# Editing a minibinder against a Bet v I/Major latex protein

The target is a Bet v I/Major latex protein domain-containing protein from Mesangiospermae.

Target sequence: MTETMISLHHTHNPKSNQCSSSMVKTVNAPLPLVWSILRRFDHPEGYKYFVRDCTMVVGSGGVGSVREVELVSGLPGRLSRERLDRSDDDMHVMIYTMIEGDQRLDNYQSTTTVHEDHGGGGGTVVIESYVVDVPEGNSEEETRLFVDTVLGFNLTSLANLTEKLAAAAKG

Starting binder sequence: MSEVEKKVQKRISNIKDVIEEFLENILEYENLEGPAEILAEAHVELDLSDESDFEETKEVVYILFDYVKKVKEAAEAAAQ

This is the structural model for those sequences.
Amino acid sequence: MTETMISLHHTHNPKSNQCSSSMVKTVNAPLPLVWSILRRFDHPEGYKYFVRDCTMVVGSGGVGSVREVELVSGLPGRLSRERLDRSDDDMHVMIYTMIEGDQRLDNYQSTTTVHEDHGGGGGTVVIESYVVDVPEGNSEEETRLFVDTVLGFNLTSLANLTEKLAAAAKG
Amino acid sequence: MSEVEKKVQKRISNIKDVIEEFLENILEYENLEGPAEILAEAHVELDLSDESDFEETKEVVYILFDYVKKVKEAAEAAAQ
């Protein structure tokens, strides 16, 4: 199942002016708990370090919704508008596309899937991958390094939040 | 929102404040090692496991800050 989900959702064919990459995070928390945080399309600031606030500009968090994400100040962009393309609570798949923004990351599309960690810990594996246009003046490697770094921080923050919630639920 | 989630949210908010301070002033830093160390320490304190790789986190933060600095420098050059 996990290999099929990886092949289906995380195998990208970027165009010549695009790049792609993926990040994997093992989380010591039950899958339903991890998914419950990830699926909050209207509340990304709850775990993402680089998001100050979020306002829904179309819809209320279901597929087709558009969120306006206000970034932390000092980044080379302030705002991003992101459309939720897929949210599948049975298969644990979330796909969104950045449709507007001043971040210099055009046509960014994120795919996140969540899987049980069968390595004997009762944990969860989160996989997030993306495709994005390489900004003019940047190399693919610079672009991947920046995006991978941001995603890495966000996934670590997600893990810390969900692990603390899981620990509190057992107490 | 649970009390645990509220506490984690507050710590994340503090980390965002640290990030903003450095990013807003990124062009004024000649050496990004100091800022990277401070953010890495703040991030590691959030980690439940207490087994964070501080040096790896510092290197990753340095890369992020260096990228942002380069983008802002290029933007200033283009405005001339």

All structures and binding effects here are computed predictions, not laboratory measurements.

## 1. Q9->L, L46->D and V60->M

With Q9->L, L46->D and V60->M, the modelled interaction gets stronger than in the starting design. On binder helix 1, L9 still rests against target G46 but cannot keep glutamine's hydrogen bond to its backbone. On helix 2, position 46 gives up a faint contact with target Y49. On helix 3, the longer M60 keeps target F153 and trades T149 for G152. Flexible methionine may suit this patch, though no edit can be credited alone. All three carry forward into the baseline, the best design so far.

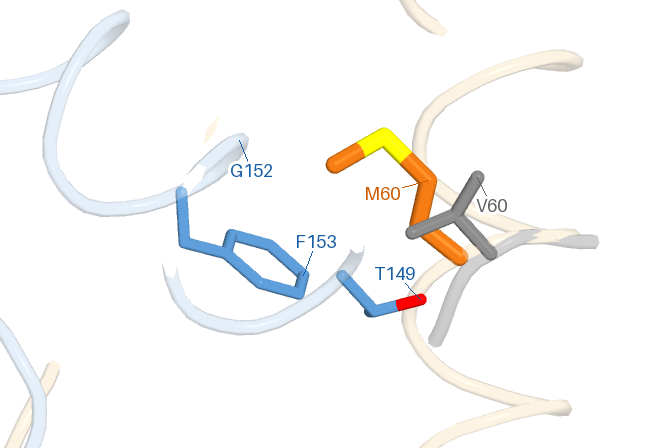
V60->M, with the old side chain in gray, the new one in orange and target T149, G152 and F153 in blue. Only one of the repeated predictions is pictured each time, with dashes for its possible hydrogen bonds; the text goes by what most predictions agree on, which may be fewer bonds.

## 2. E5->F, M60->Q and K72->G

E5->F, M60->Q and K72->G make the modelled interaction much weaker. The mutant cannot be placed reliably, so only the old contacts offer clues. Phenylalanine cannot form the salt bridge from E5, on helix 1, to target R40. Glutamine is more polar than methionine beside target F153. Glycine removes the side chain that bonds to the backbone of target G74, and may also loosen helix 3.

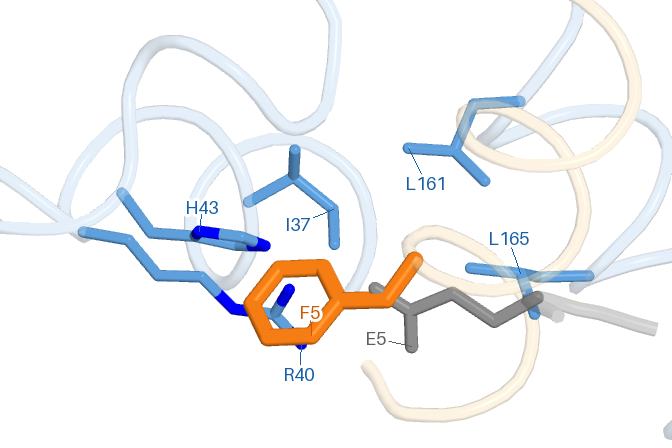
E5->F, laid onto the baseline pose, near target I37, R40 and L161.

## 3. E5->D, E20->Y and L64->A

The modelled interaction weakens sharply with E5->D, E20->Y and L64->A, and the bound arrangement is uncertain. In the baseline, binder E5 and E20 pair with target R40 and R52, while L64 on helix 3 lies against target F50 and F146. Shortening one acid, removing the other and shrinking the leucine could each contribute.

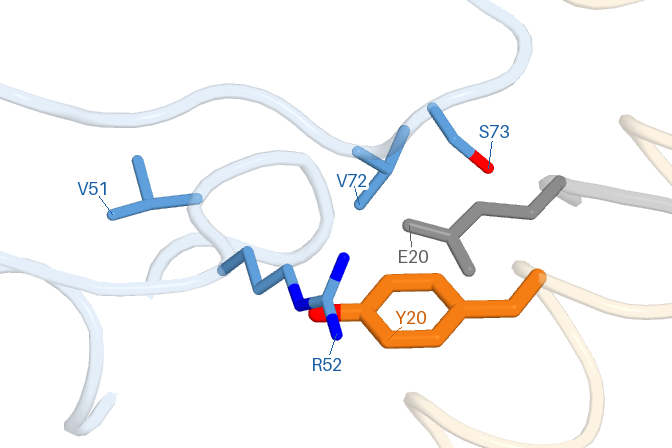
E20->Y beside target R52, V72 and S73.

## 4. V4->A, R11->K and K16->Y

Combining V4->A, R11->K and K16->Y on helix 1 gives a far weaker modelled interaction. Valine touches target K164, L165 and A168, whereas alanine only grazes A168. K11 avoids arginine's close approach to the similarly charged target K164. Y16 keeps target E45 and Y49 and bonds to the K48 backbone, but loses V51, R52 and V72. The lost contacts plausibly outweigh any relief from repulsion.

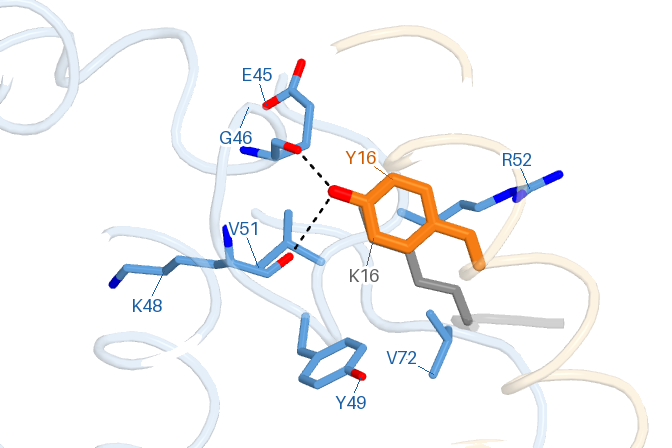
K16->Y among target E45, K48, Y49, V51, R52 and V72.

## 5. V8->Y

V8->Y leaves the modelled interaction about the same. This helix 1 valine touches target L161. Tyrosine also reaches target S157, N160 and K164, hydrogen bonding to S157. The cost of burying a polar group may offset the added contacts, and the baseline keeps valine.

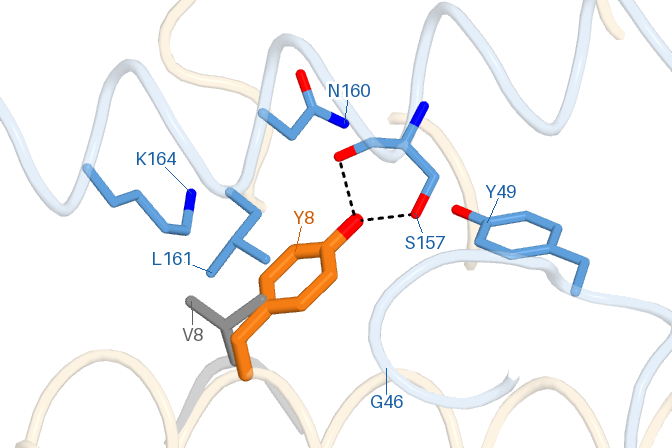
V8->Y near target S157, N160, L161 and K164.

## 6. M60->R

M60->R strengthens the modelled interaction and joins the baseline. Methionine lies on target G152 and F153, while arginine reaches target L145. Elsewhere, binder D46 gains hydrogen bonds to target Y49 and N160, binder H43 leaves Y49, and binder R11 no longer sits close to target K164. The gain belongs to this edit, but may arise partly through those wider adjustments.

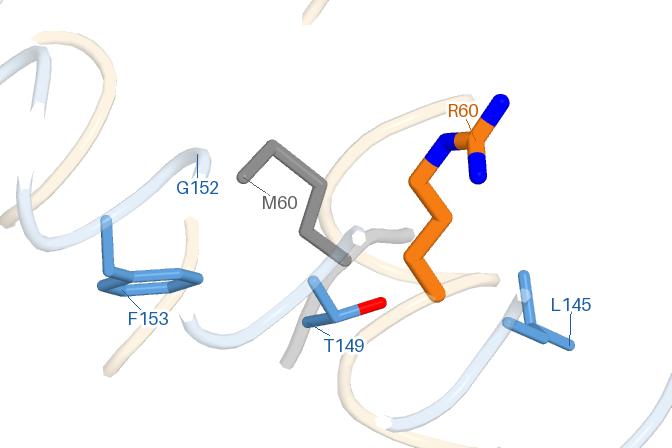
M60->R with target L145, T149, G152 and F153.

## 7. V4->L, L48->A and Y67->W

A much weaker modelled interaction follows V4->L, L48->A and Y67->W. L4 retains only L165 among valine's target partners. In the loop after helix 2, alanine loses leucine's contacts with target E163 and K164. On helix 3, tryptophan keeps target F146 and adds P76, but drops tyrosine's hydrogen bonds to R104 and N138. These losses cannot be weighed separately here.

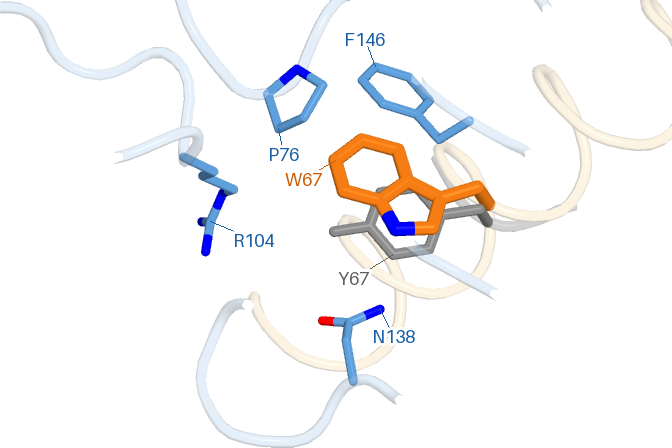
Y67->W among target P76, R104, N138 and F146.

## 8. E5->L, D46->N and L48->Q

With E5->L, D46->N and L48->Q, the modelled interaction gets far weaker. L5 touches target L165 in place of the R40 salt bridge. N46 exchanges the bonds to target Y49 and N160 for a backbone hydrogen bond to K164, and Q48 makes no lasting contact. Removing acids near this basic part of the target may hurt, as may losing leucine's packing.

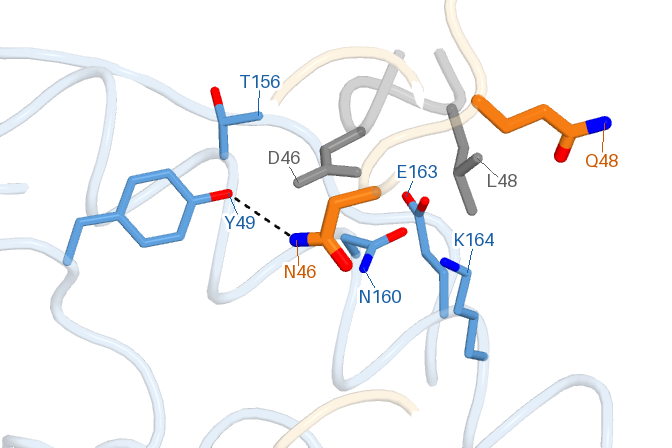
D46->N and L48->Q near target Y49, N160, E163 and K164.

## 9. D46->E, L48->M and I63->V

D46->E, L48->M and I63->V weaken the modelled interaction. V63 on helix 3 still meets target L145, but E46 loses target Y49 and N160, and M48 loses E163 and K164. Since these edits preserve charge and broad chemical character, side-chain length and shape seem to matter.

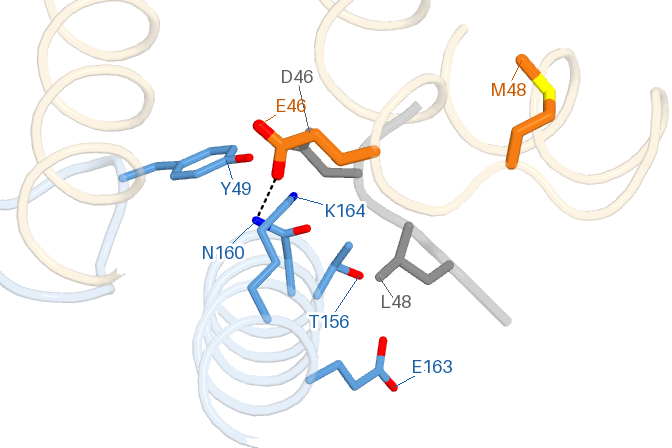
D46->E and L48->M near target Y49, N160, E163 and K164.

## 10. S49->V

The modelled interaction gets stronger with S49->V, which enters the baseline. This loop position only brushes the target, at K25 before and T156 afterward, so its own contacts explain little. Valine may act by reshaping the loop: the backbone of binder D47 now bonds to target K164, and binder H43 returns to target Y49. Binder K16 also gains a bond to the target K48 backbone, although helix 1 loses some packing.

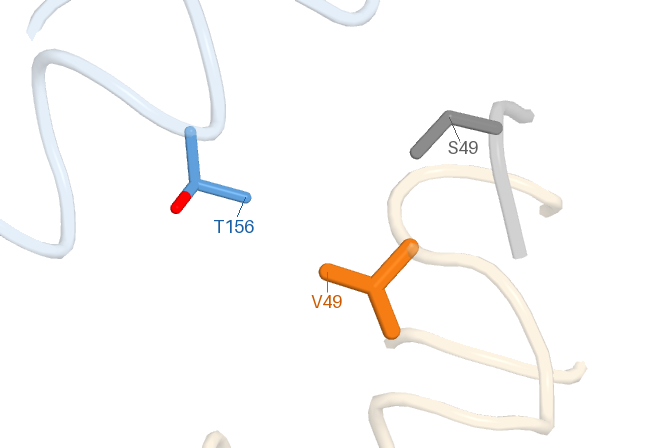
S49->V beside target T156, with the old binder laid onto the new pose.

## 11. E5->D, R60->E and Y67->F

Together, E5->D, R60->E and Y67->F make the modelled interaction far weaker. D5 touches target L165 but loses L161 and the R40 salt bridge, suggesting that aspartate is too short. In the current baseline, binder R60 lies along target T149, G152 and F153 and hydrogen bonds to T156. Glutamate reverses its charge and keeps only T149 and F153. F67 stays on target F146 but lacks the hydroxyl to bond with N138.

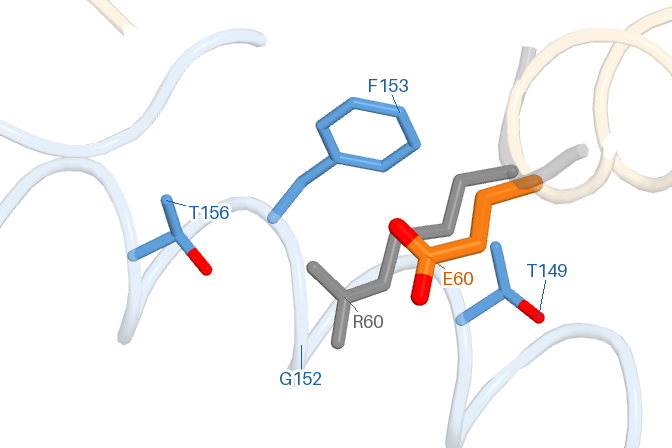
R60->E with target T149, G152, F153 and T156.

## 12. E5->Q, E24->D and L64->R

E5->Q, E24->D and L64->R greatly weaken the modelled interaction, leaving no trustworthy picture of the complex. Glutamine lacks the charge to pair with target R40, and aspartate shortens the side chain that bonds to target S73. Arginine would put a charge among target F50, F146 and F153, which is probably costly.

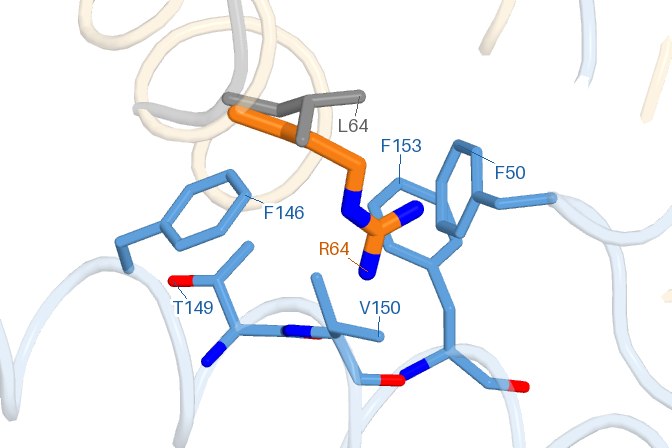
L64->R, laid onto the baseline pose, among target F50, F146 and F153.

## 13. E24->S

The modelled interaction holds steady with E24->S. On helix 1, serine loses glutamate's hydrogen bond and packing with target S73, while binder I12 gains contact with target Y47. The S73 contact from this position appears dispensable, but the baseline keeps E24.

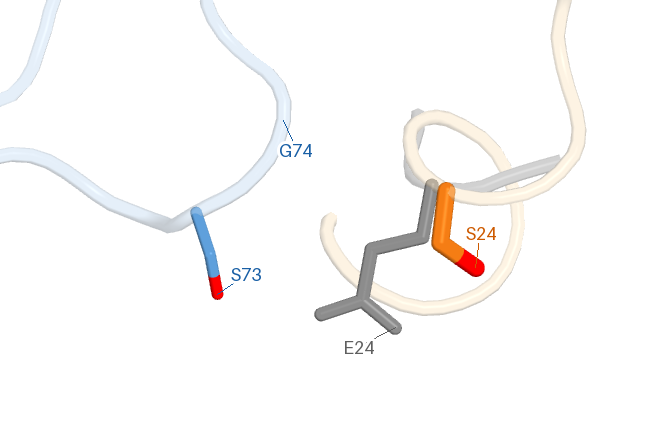
E24->S beside target S73 and G74.

## 14. Y67->S

Y67->S makes little difference to the modelled interaction and is not kept. Serine loses the bond to target N138 and only skims F146, and binder I15 leaves target Y49. The contacts do not explain this tolerance. It does suggest that the companion edits matter in mutants 7 and 11, though a different ring at position 67 could carry its own cost.

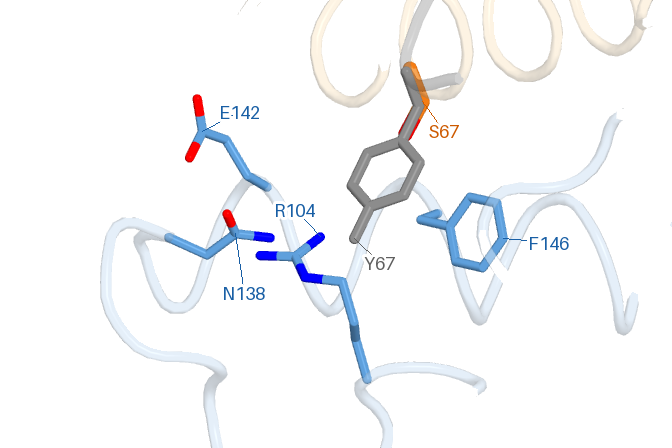
Y67->S near target N138 and F146.

## 15. L9->Q, N31->D and E59->A

After L9->Q, N31->D and E59->A, the modelled interaction is essentially unchanged, and the baseline stands. The restored glutamine keeps the contact with target G46 and hydrogen bonds to target H43. Binder positions 31, in a loop, and 59, on helix 3, have no stable target partner before or after. This hints that leucine at position 9 contributes little in mutant 1.

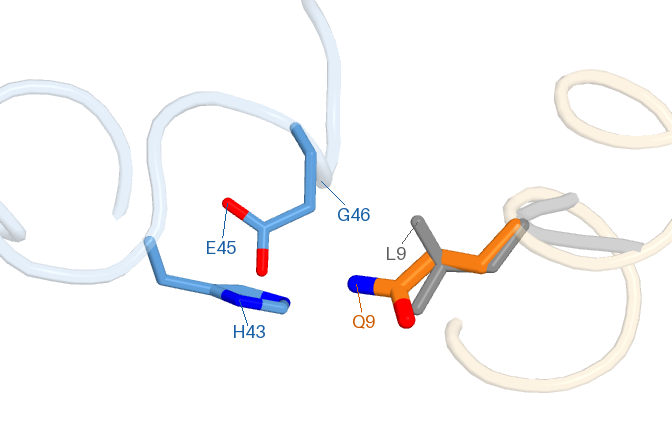
L9->Q with target H43, E45 and G46.

## 16. L64->M

L64->M leaves the modelled interaction about as strong, so leucine stays. Methionine keeps target F50 and F146 and exchanges F153 for V150. A similarly sized hydrophobic side chain apparently serves this patch equally well.

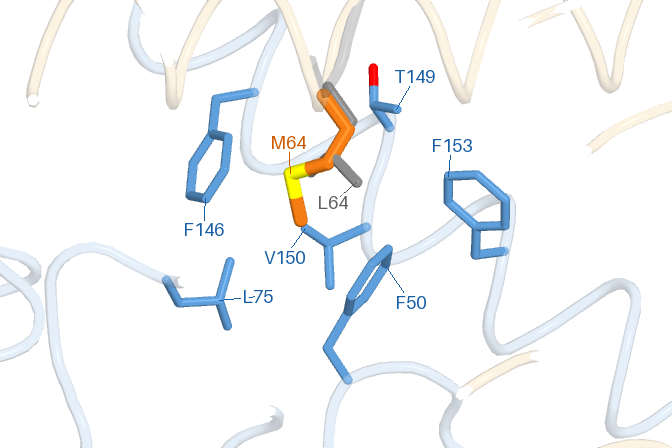
L64->M among target F50, F146, V150 and F153.

## The final design

Mutant 10 is the best overall. It carries Q9->L, L46->D, S49->V and V60->R relative to the start, with a far stronger modelled interaction and a confidently predicted interface.

Final binder sequence: MSEVEKKVLKRISNIKDVIEEFLENILEYENLEGPAEILAEAHVEDDLVDESDFEETKERVYILFDYVKKVKEAAEAAAQ

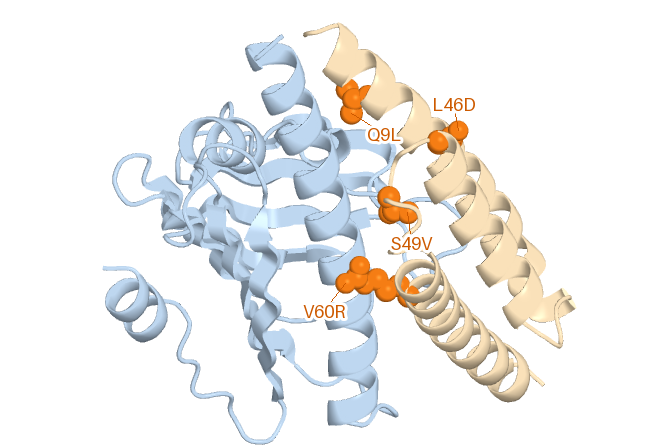
The final complex, with the target in pale blue, the binder in pale orange and side chains that differ from the start as orange spheres.

## What this target wants from a binder

The predictions favor a hydrophobic center with charged partners around it, carried mainly by binder helices 1 and 3. Binder I12, I15, I19, V61 and L64 cover target Y49, F50, F146 and F153. Position 64 accepts leucine or methionine, while alanine and arginine appear only in combinations predicted to bind much more weakly.

Around that center, binder E5 pairs with target R40, binder D17 and E20 pair with target R52, and binder K16 bonds to the target backbone. Every mutant replacing E5 has far weaker predicted binding, although none changes it alone. The best-supported gains are arginine at 60 and valine at 49, each tested singly. Positions 8, 9, 24 and 67 tolerate at least one alternative.

The predictions argue against shortening or neutralizing E5, replacing K16 or E20, or putting an acid at 60, though that evidence comes from combined edits. The same caution applies to replacing binder D46 and L48, whose target contacts do not persist in the final model.